# A nanobody against an ACB domain-containing protein

The target is an ACB domain-containing protein: MGLKEDFDKAAEEAKALPDNTSNDDKLSLYGLFKQATVGDNTTSRPGIFEPKGKAKWDAWDKEKGKSKEEAMQAYIDLVQSLKAKYGA

The starting nanobody, numbered sequentially along its chain, is: EVQLVESGGGVVQPGGSLRLSCAASGFTFSKYDMSWVRQAPGKGPEWVSWISQIGILKFYADSVKGRFTISRDNSKNTLYLQMNSLRPEDTALYYCARDGYGGLYPRIDYSSQGTLVTVSS

Predicted complex (target, then binder):
Amino acid sequence: MGLKEDFDKAAEEAKALPDNTSNDDKLSLYGLFKQATVGDNTTSRPGIFEPKGKAKWDAWDKEKGKSKEEAMQAYIDLVQSLKAKYGA
Amino acid sequence: EVQLVESGGGVVQPGGSLRLSCAASGFTFSKYDMSWVRQAPGKGPEWVSWISQIGILKFYADSVKGRFTISRDNSKNTLYLQMNSLRPEDTALYYCARDGYGGLYPRIDYSSQGTLVTVSS
């Protein structure tokens, strides 16, 4: 119960990260968010329609195996780290 | 029912700007990554831009980078595309697409009509 609340709070806090937050950091947040809310990536690798699809797919796929709860905690931890890194 | 309704298209001169909106209803908008897709006459669909559920991560096709900005307002269930420095090759029917859970490939959900953008002198 507290974990889900903490995760939801972290997602709100992530919106306050500055626009110049690196895409690598944003992709890490994306992958953990997808793992936390959906679970393991069971989708096929993206085709050529969306050129950026591989980066998004890889970011989610590398979190495969984490439980939703583990991904929530990792997301919380990453948001805290990025707030410190970017002064948010 | 799921609905995506685009607006804001029109005729502009090269170098002009337009802002497209996509109003979503019938689903929890904030749970979906979203895309803009365009289709020029006689061509297949071309992905234009993508934005993550909470709006932090954004990607653009190389042909529009630096000119277009995707954004979303989850409190208003609305997706936006700010198009600046428009060129004749941007002429197309523009429509929004939601990305499903587990998918990174945009899917066109239901009978979205799109909004026509014409860039001509």
């Amino acid at each position: 119960m507290g974990l889900k609340e903490d995760f939801d709070k972290a997602a709100e806090e992530a919106k306050a990260l500055p626009d110049n937050t690196s895409n690598d950091d944003k992709l890490s947040l994306y992958g953990l968010f997808k793992q936390a809310t959906v679970g393991d990536n069971t989708t096929s690798r993206p085709g050529i329609f969306e050129p950026k699809g591989k980066a998004k797919w890889d970011a989610w796929d590398k979190e495969k195996g984490k439980s939703k709860e583990e991904a929530m905690q990792a997301y919380i931890d990453l948001v805290q780290s990025l707030k410190a890194k970017y002064g948010a | 029912e799921v609905q995506l309704v685009e607006s804001g298209g029109g005729v502009v001169q090269p170098g002009g700007s337009l802002r497209l909106s996509c109003a979503a209803s019938g689903f929890t908008f904030s749970k979906y990554d979203m895309s803009w897709v365009r289709q020029a006459p006689g061509k297949g669909p071309e992905w234009v831009s993508w934005i993550s559920q909470i709006g932090i991560l954004k990607f653009y096709a190389d042909s529009v980078k630096g000119r277009f900005t995707i954004s979303r307002d989850n409190s208003k269930n609305t997706l936006y595309l700010q198009m600046n420095s428009l060129r004749p090759e941007d002429t197309a029917l523009y429509y929004c697409a939601r990305d499903g859970y587990g998918g990174l490939y945009p899917r066109i959900d239901y009978s979205s009509q799109g909004t026509l953008v014409t860039v001509s002198s």

All structures and effects on binding described here are computed estimates, not measurements.

## The surface around target L27 and Y30

Trial 1 puts F59V and G102E in place, and the binder is predicted to bind far worse than the starting design, our first baseline. Binder F59 lies against target L27, K52 and K56, while G102 grazes target K34, T43 and W60. Valine may cover too little and glutamate may crowd its site, but the variant cannot be placed reliably.

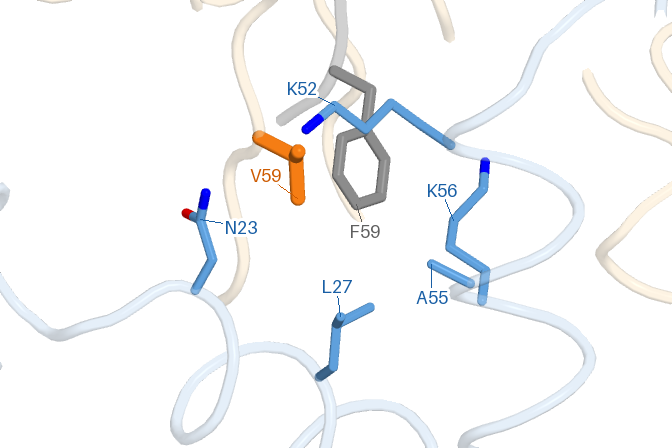
F59V, with the old side chain gray, the new one orange, and target residues including L27, K52 and K56 blue. In every panel, a dashed line is a polar contact in that particular model; a bond that most other predictions lack is treated as absent in the text.

In trial 2, predicted affinity following D33E, L57Y, L104I and P106R turns out much lower. In the baseline, D33 hydrogen-bonds to target Y30, L57 nestles against target K26, L27 and Y30, L104 meets target W57, and P106 meets target F49 and E50. Without a dependable new pose, no single substitution can be blamed.

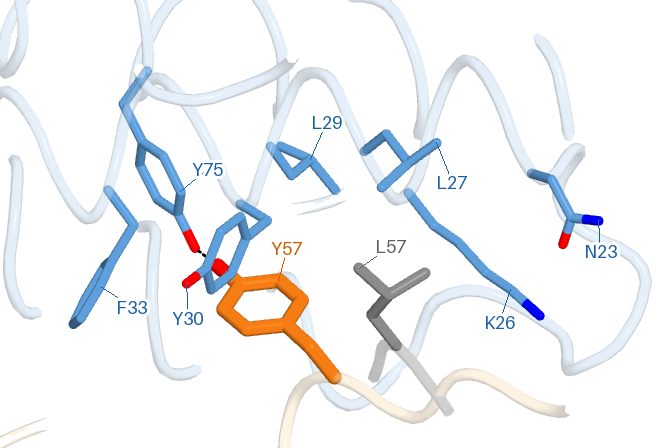
L57Y among target K26, L27, Y30 and F33.

My read on trial 3, L57D with Y105N, is a large predicted loss in affinity. Binder Y105 only brushes target E50, so suspicion falls on position 57. Aspartate would put a charge where leucine meets target L27 and Y30, and burying a charge is costly. The variant's own contacts are uncertain.

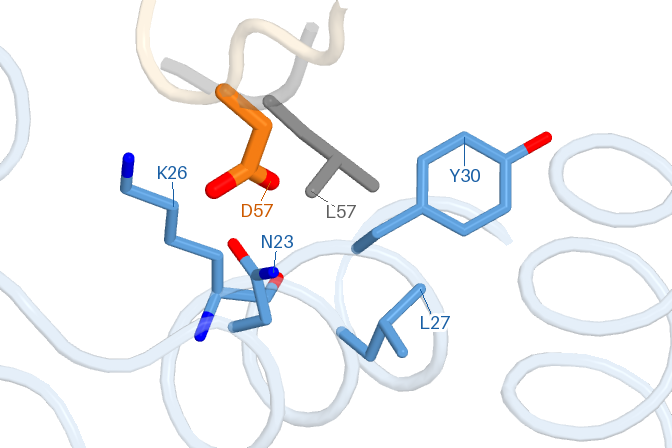
L57D beside target N23, K26, L27 and Y30.

For trial 4, modeled binding strength with W50R, F59Y, G102R and Y105K seems far below the baseline's. Binder W50 rests on target Y30 and K56, and F59 also reaches that lysine. No clear pose emerges, but adding positive charges near target K34, K52 and K56 plausibly causes repulsion.

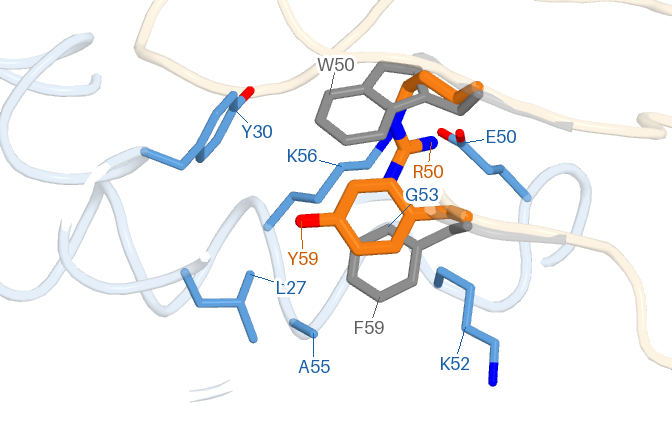
F59Y and W50R laid onto the earlier design's pose, near target Y30, K52 and K56.

Trial 5 models S52W, I54Y, I56D and L57H, which are predicted to impair binding severely. Binder S52 sits against target Y30, I54 against target F33, and I56 against target A14 and K15. Large rings at 52 and 54 may not fit, while 56 and 57 lose hydrophobic character. The pose is too doubtful to separate these explanations.

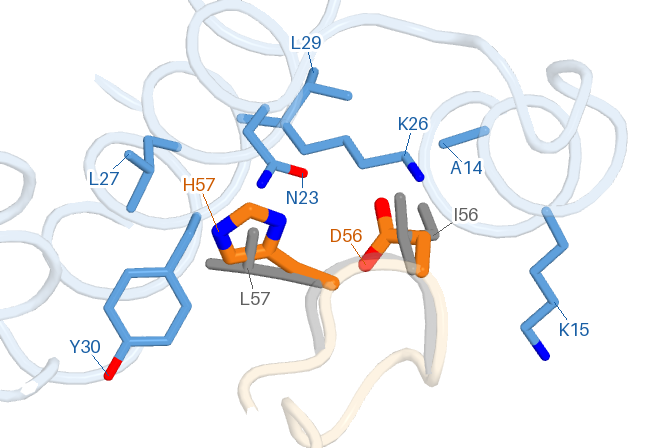
L57H and I56D laid onto the earlier design's pose, near target A14, K15, L27 and Y30.

## Target K34, K56 and the neighboring helix surface

In trial 6, after D33E, Q53E and L104Y, predicted binding improves. Binder E33 keeps the hydrogen bond to target Y30, leans on that residue, and forms salt bridges with target K34 and K56. Binder E53 stays against target F33 and also pairs with K34. Carboxylates that reach these lysines probably outweigh the losses: position 104 leaves target W57, binder W47 leaves target F49 and E50, and binder F59 leaves target L27. All three substitutions enter the baseline.

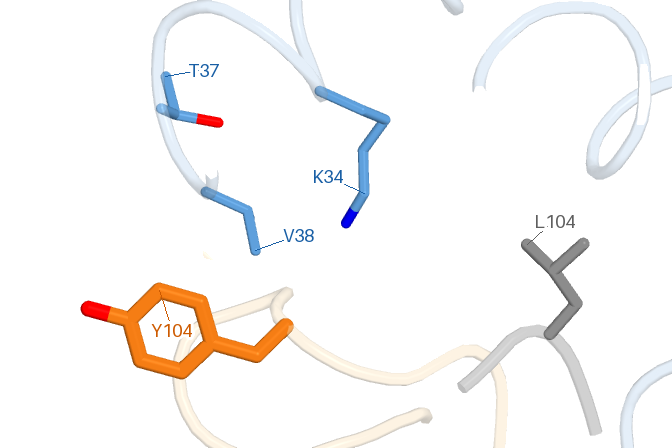
L104Y, with the old binder laid onto the new pose, near target K34, T37 and V38.

With trial 7's E33I, W50Y, R107V and I108M in place, the binder is expected to bind much worse. Isoleucine cannot supply E33's hydrogen bond or salt bridges, and tyrosine offers target Y30 and K56 a smaller ring than W50 does. Binder R107 and I108 have no stable contacts, making them weaker suspects, though the variant's placement is unresolved.

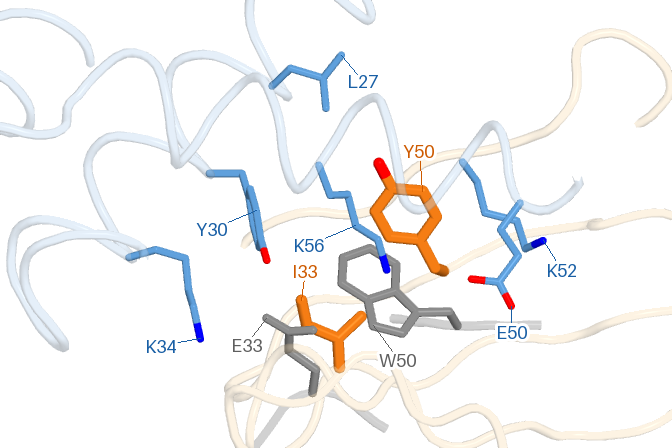
E33I and W50Y near target Y30, K34 and K56.

Computed affinity following I56Q, L57F and P106Y, in trial 8, comes out far lower. In this baseline, I56 touches target A14 and P106 has no lasting partner. Phenylalanine keeps position 57 hydrophobic but may be the wrong shape for target K26, L27 and Y30. There is no trustworthy pose to check this against.

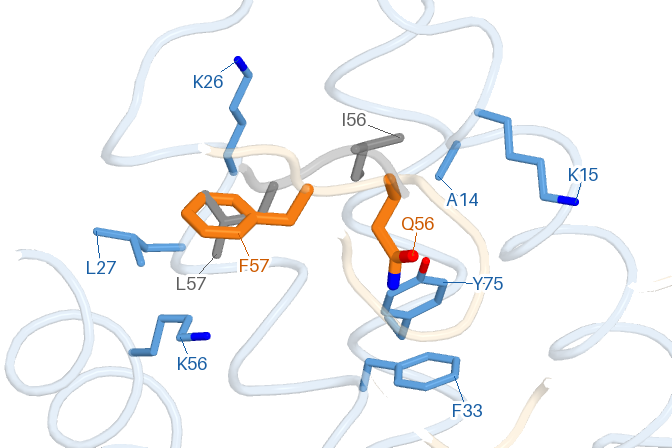
L57F and I56Q near target A14, K15, K26 and L27.

I read trial 9, with E33D, R107E and I108F, as a steep drop in predicted affinity. Of the replaced residues, only E33 holds the target steadily. Aspartate keeps its charge but is one methylene shorter, so it may struggle to span target K34 and K56. This is an inference, since the variant finds no convincing position.

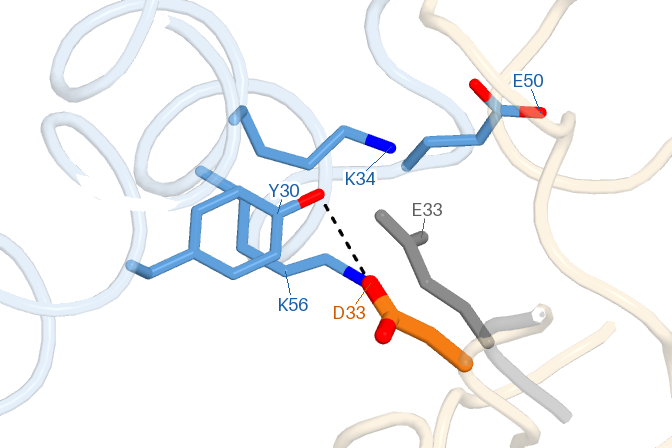
E33D with target Y30, K34, E50 and K56.

In trial 10, predicted binding strength for the L57I and R107L variant falls far short of the baseline's. Binder R107 has no persistent contact to lose. Isoleucine branches closer to the backbone than leucine, which could spoil the fit against target K26, L27 and Y30, although the new arrangement is uncertain.

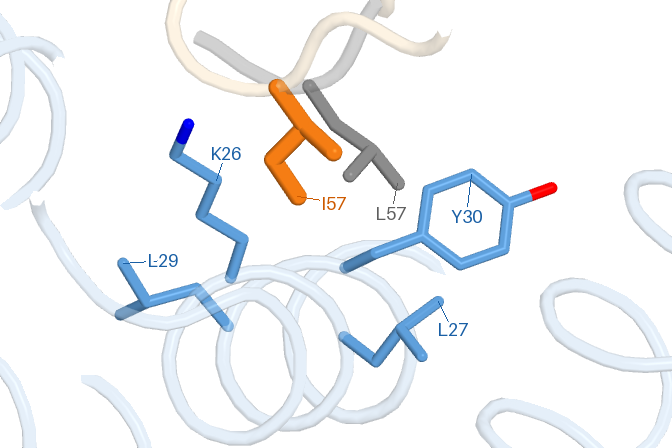
L57I beside target K26, L27, L29 and Y30.

Trial 11 models L57V and P106N, which appear to weaken predicted binding. The shorter V57 retains target K26 and Y30 but loses L27. The pose shifts, breaking the salt bridge from binder D99 to target K56. Binder N106 now hydrogen-bonds to that lysine, Y105 engages target Y30, and F59 regains target L27, yet these gains apparently do not compensate.

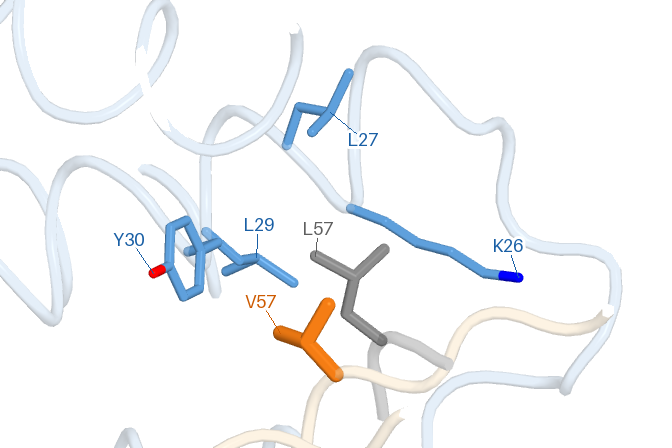
L57V beside target K26, L27, L29 and Y30.

## From target A11 and F33 to the loop around P46

After I54M and I108F in trial 12, predicted binding improves. Where I54 reached only target F33, the longer, flexible methionine also lies against target A11 and K15. Binder F108 merely skims target F49, so the broader packing at 54 is the likelier cause, though it is not isolated. Both substitutions are carried forward.

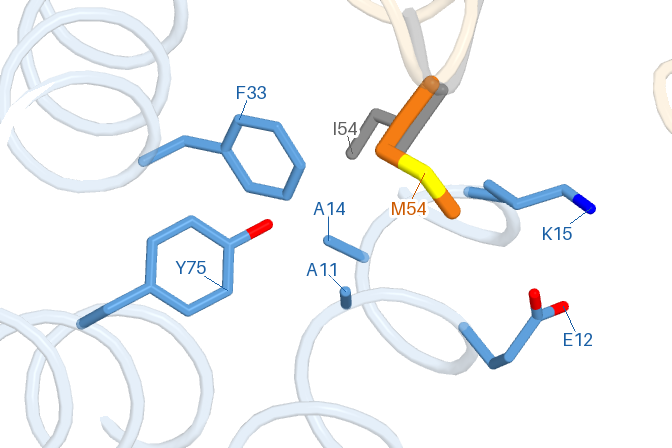
I54M among target A11, K15 and F33.

With E33D and R107N in place for trial 13, the binder is predicted to bind worse. Binder D33 keeps target Y30 and K34 but loses the salt bridge to K56, consistent with its shorter reach. Binder R107, which pairs with target E50 in this baseline, gives way to an unengaged asparagine. Binder F59 also loses target K56, while Y105 picks up target P46.

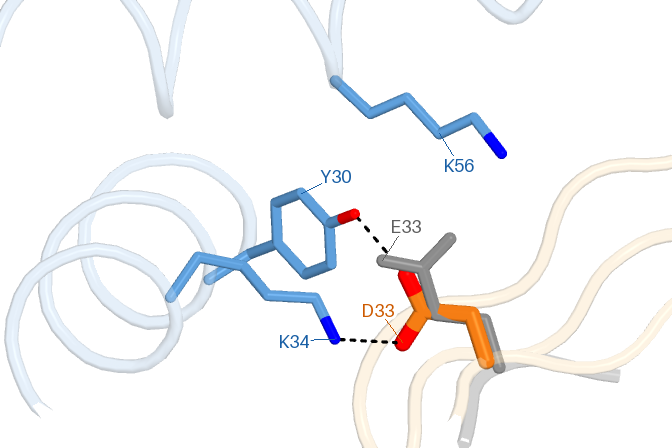
E33D with target Y30, K34 and K56.

In trial 14, computed affinity following G100A, Y105F, P106N and R107E turns out higher. The pose shifts, and F105 settles against target P46, E50, G53 and K56, where Y105 had no steady hold. Dropping the hydroxyl may make the ring easier to bury. Binder Y101 gains a hydrogen bond to the backbone of target T37 and rests on target V38, while binder D99 escapes the like charge of target E50.

Binder A100, N106 and E107 make no stable contacts. The salt bridge from 107 to target E50 goes, as does binder W47's contact with target P51. All four substitutions join the baseline and share the credit.

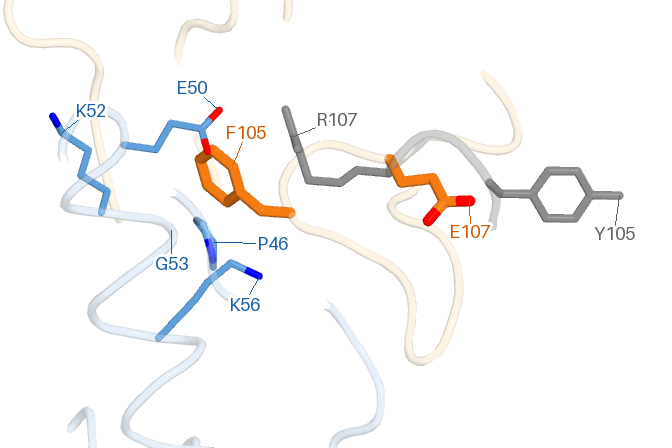
Y105F and R107E, with the old binder laid onto the new pose, near target P46, E50, G53 and K56.

My read on trial 15, combining M54I, Y101E, G102L and F105Y, is a large loss in modeled affinity. Binder I54 gives up target A11 and K15. Binder E101 loses tyrosine's hold on target T37 and V38 and scarcely reaches K34, while L102 makes only glancing contacts. Binder Y105 trades target P46 and E50 for K52. Several losses probably add up.

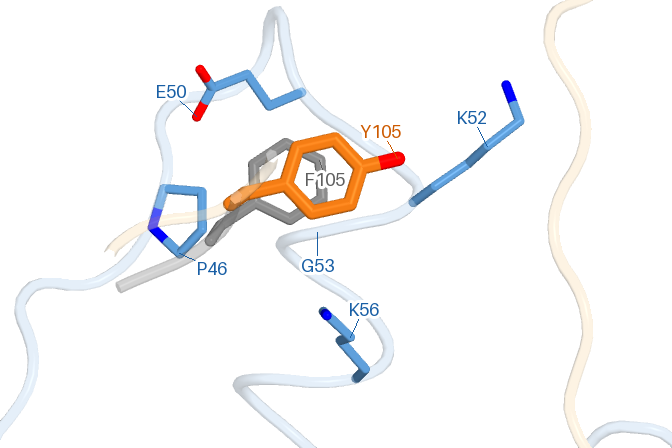
F105Y near target P46, E50, K52, G53 and K56.

For trial 16, expected binding strength with E33V, F59Q and Y104S is much lower than the baseline's. Valine cannot pair with target K34 or K56. The binder also loses the F59 ring against target K52 and K56, and the Y104 ring, which now lies on target S44 and P46. Any of these could matter, and no reliable pose distinguishes them.

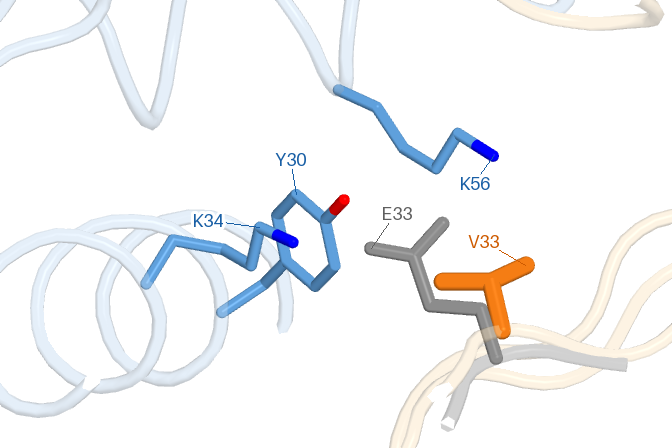
E33V with target Y30, K34 and K56.

Trial 17 models E33D, G102N and Y104W, which sharply impair predicted binding. The pose is indeterminate, but asparagine may crowd the space by target V38, T43 and W60, and tryptophan may fit target S44 and P46 poorly. Shortening binder E33 again puts its link to target K56 at risk.

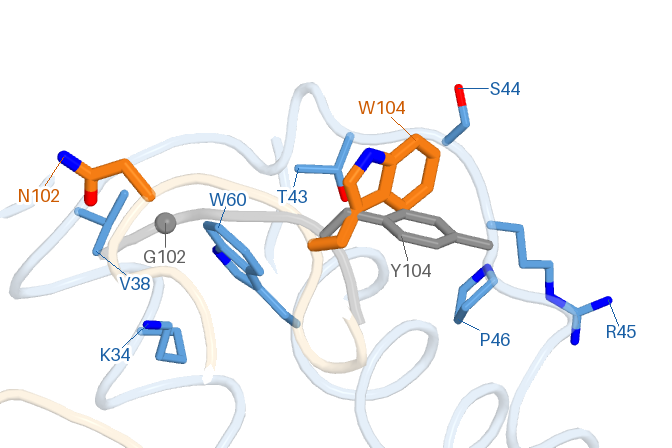
Y104W and G102N near target V38, T43, S44, P46 and W60.

## The interface as a whole

The best design comes from trial 14 and is predicted to bind far better than the start. It carries D33E, Q53E, I54M, G100A, L104Y, Y105F, P106N, R107E and I108F.

Its sequence is: EVQLVESGGGVVQPGGSLRLSCAASGFTFSKYEMSWVRQAPGKGPEWVSWISEMGILKFYADSVKGRFTISRDNSKNTLYLQMNSLRPEDTALYYCARDAYGGYFNEFDYSSQGTLVTVSS

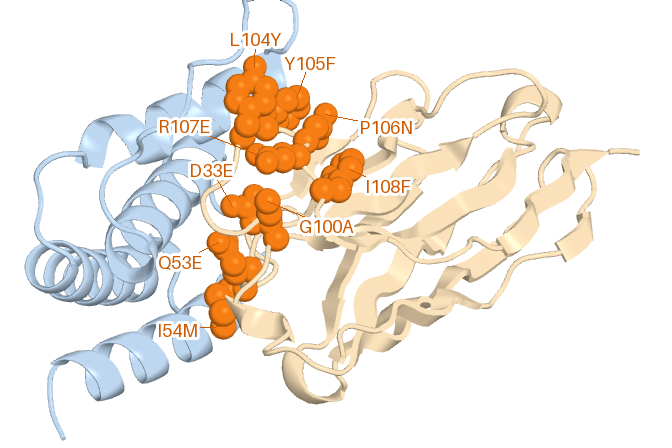
The final complex, with the target pale blue, the binder pale orange, and side chains that differ from the start as orange spheres.

The predictions favor acidic side chains that reach the target's lysines: binder E33 for K34 and K56, E53 for K34, and D62 for K52. They also favor close packing around target Y30, supplied by binder W50, the small S52, and L57. Nearby, a long hydrophobic M54 spans target A11, K15 and F33.

Binder aromatics cover much of the rest: W47 and F59 at target K52, Y101 at target T37 and V38, Y104 at target S44 and P46, and F105 between target P46 and K56.

The predictions disfavor shortening or neutralizing binder E33, replacing L57 even with a close relative, enlarging G102, exchanging W50 or F59, and adding positive charge near the target's lysines. Because every trial combines substitutions, these preferences are inferences, best supported at positions 33 and 57.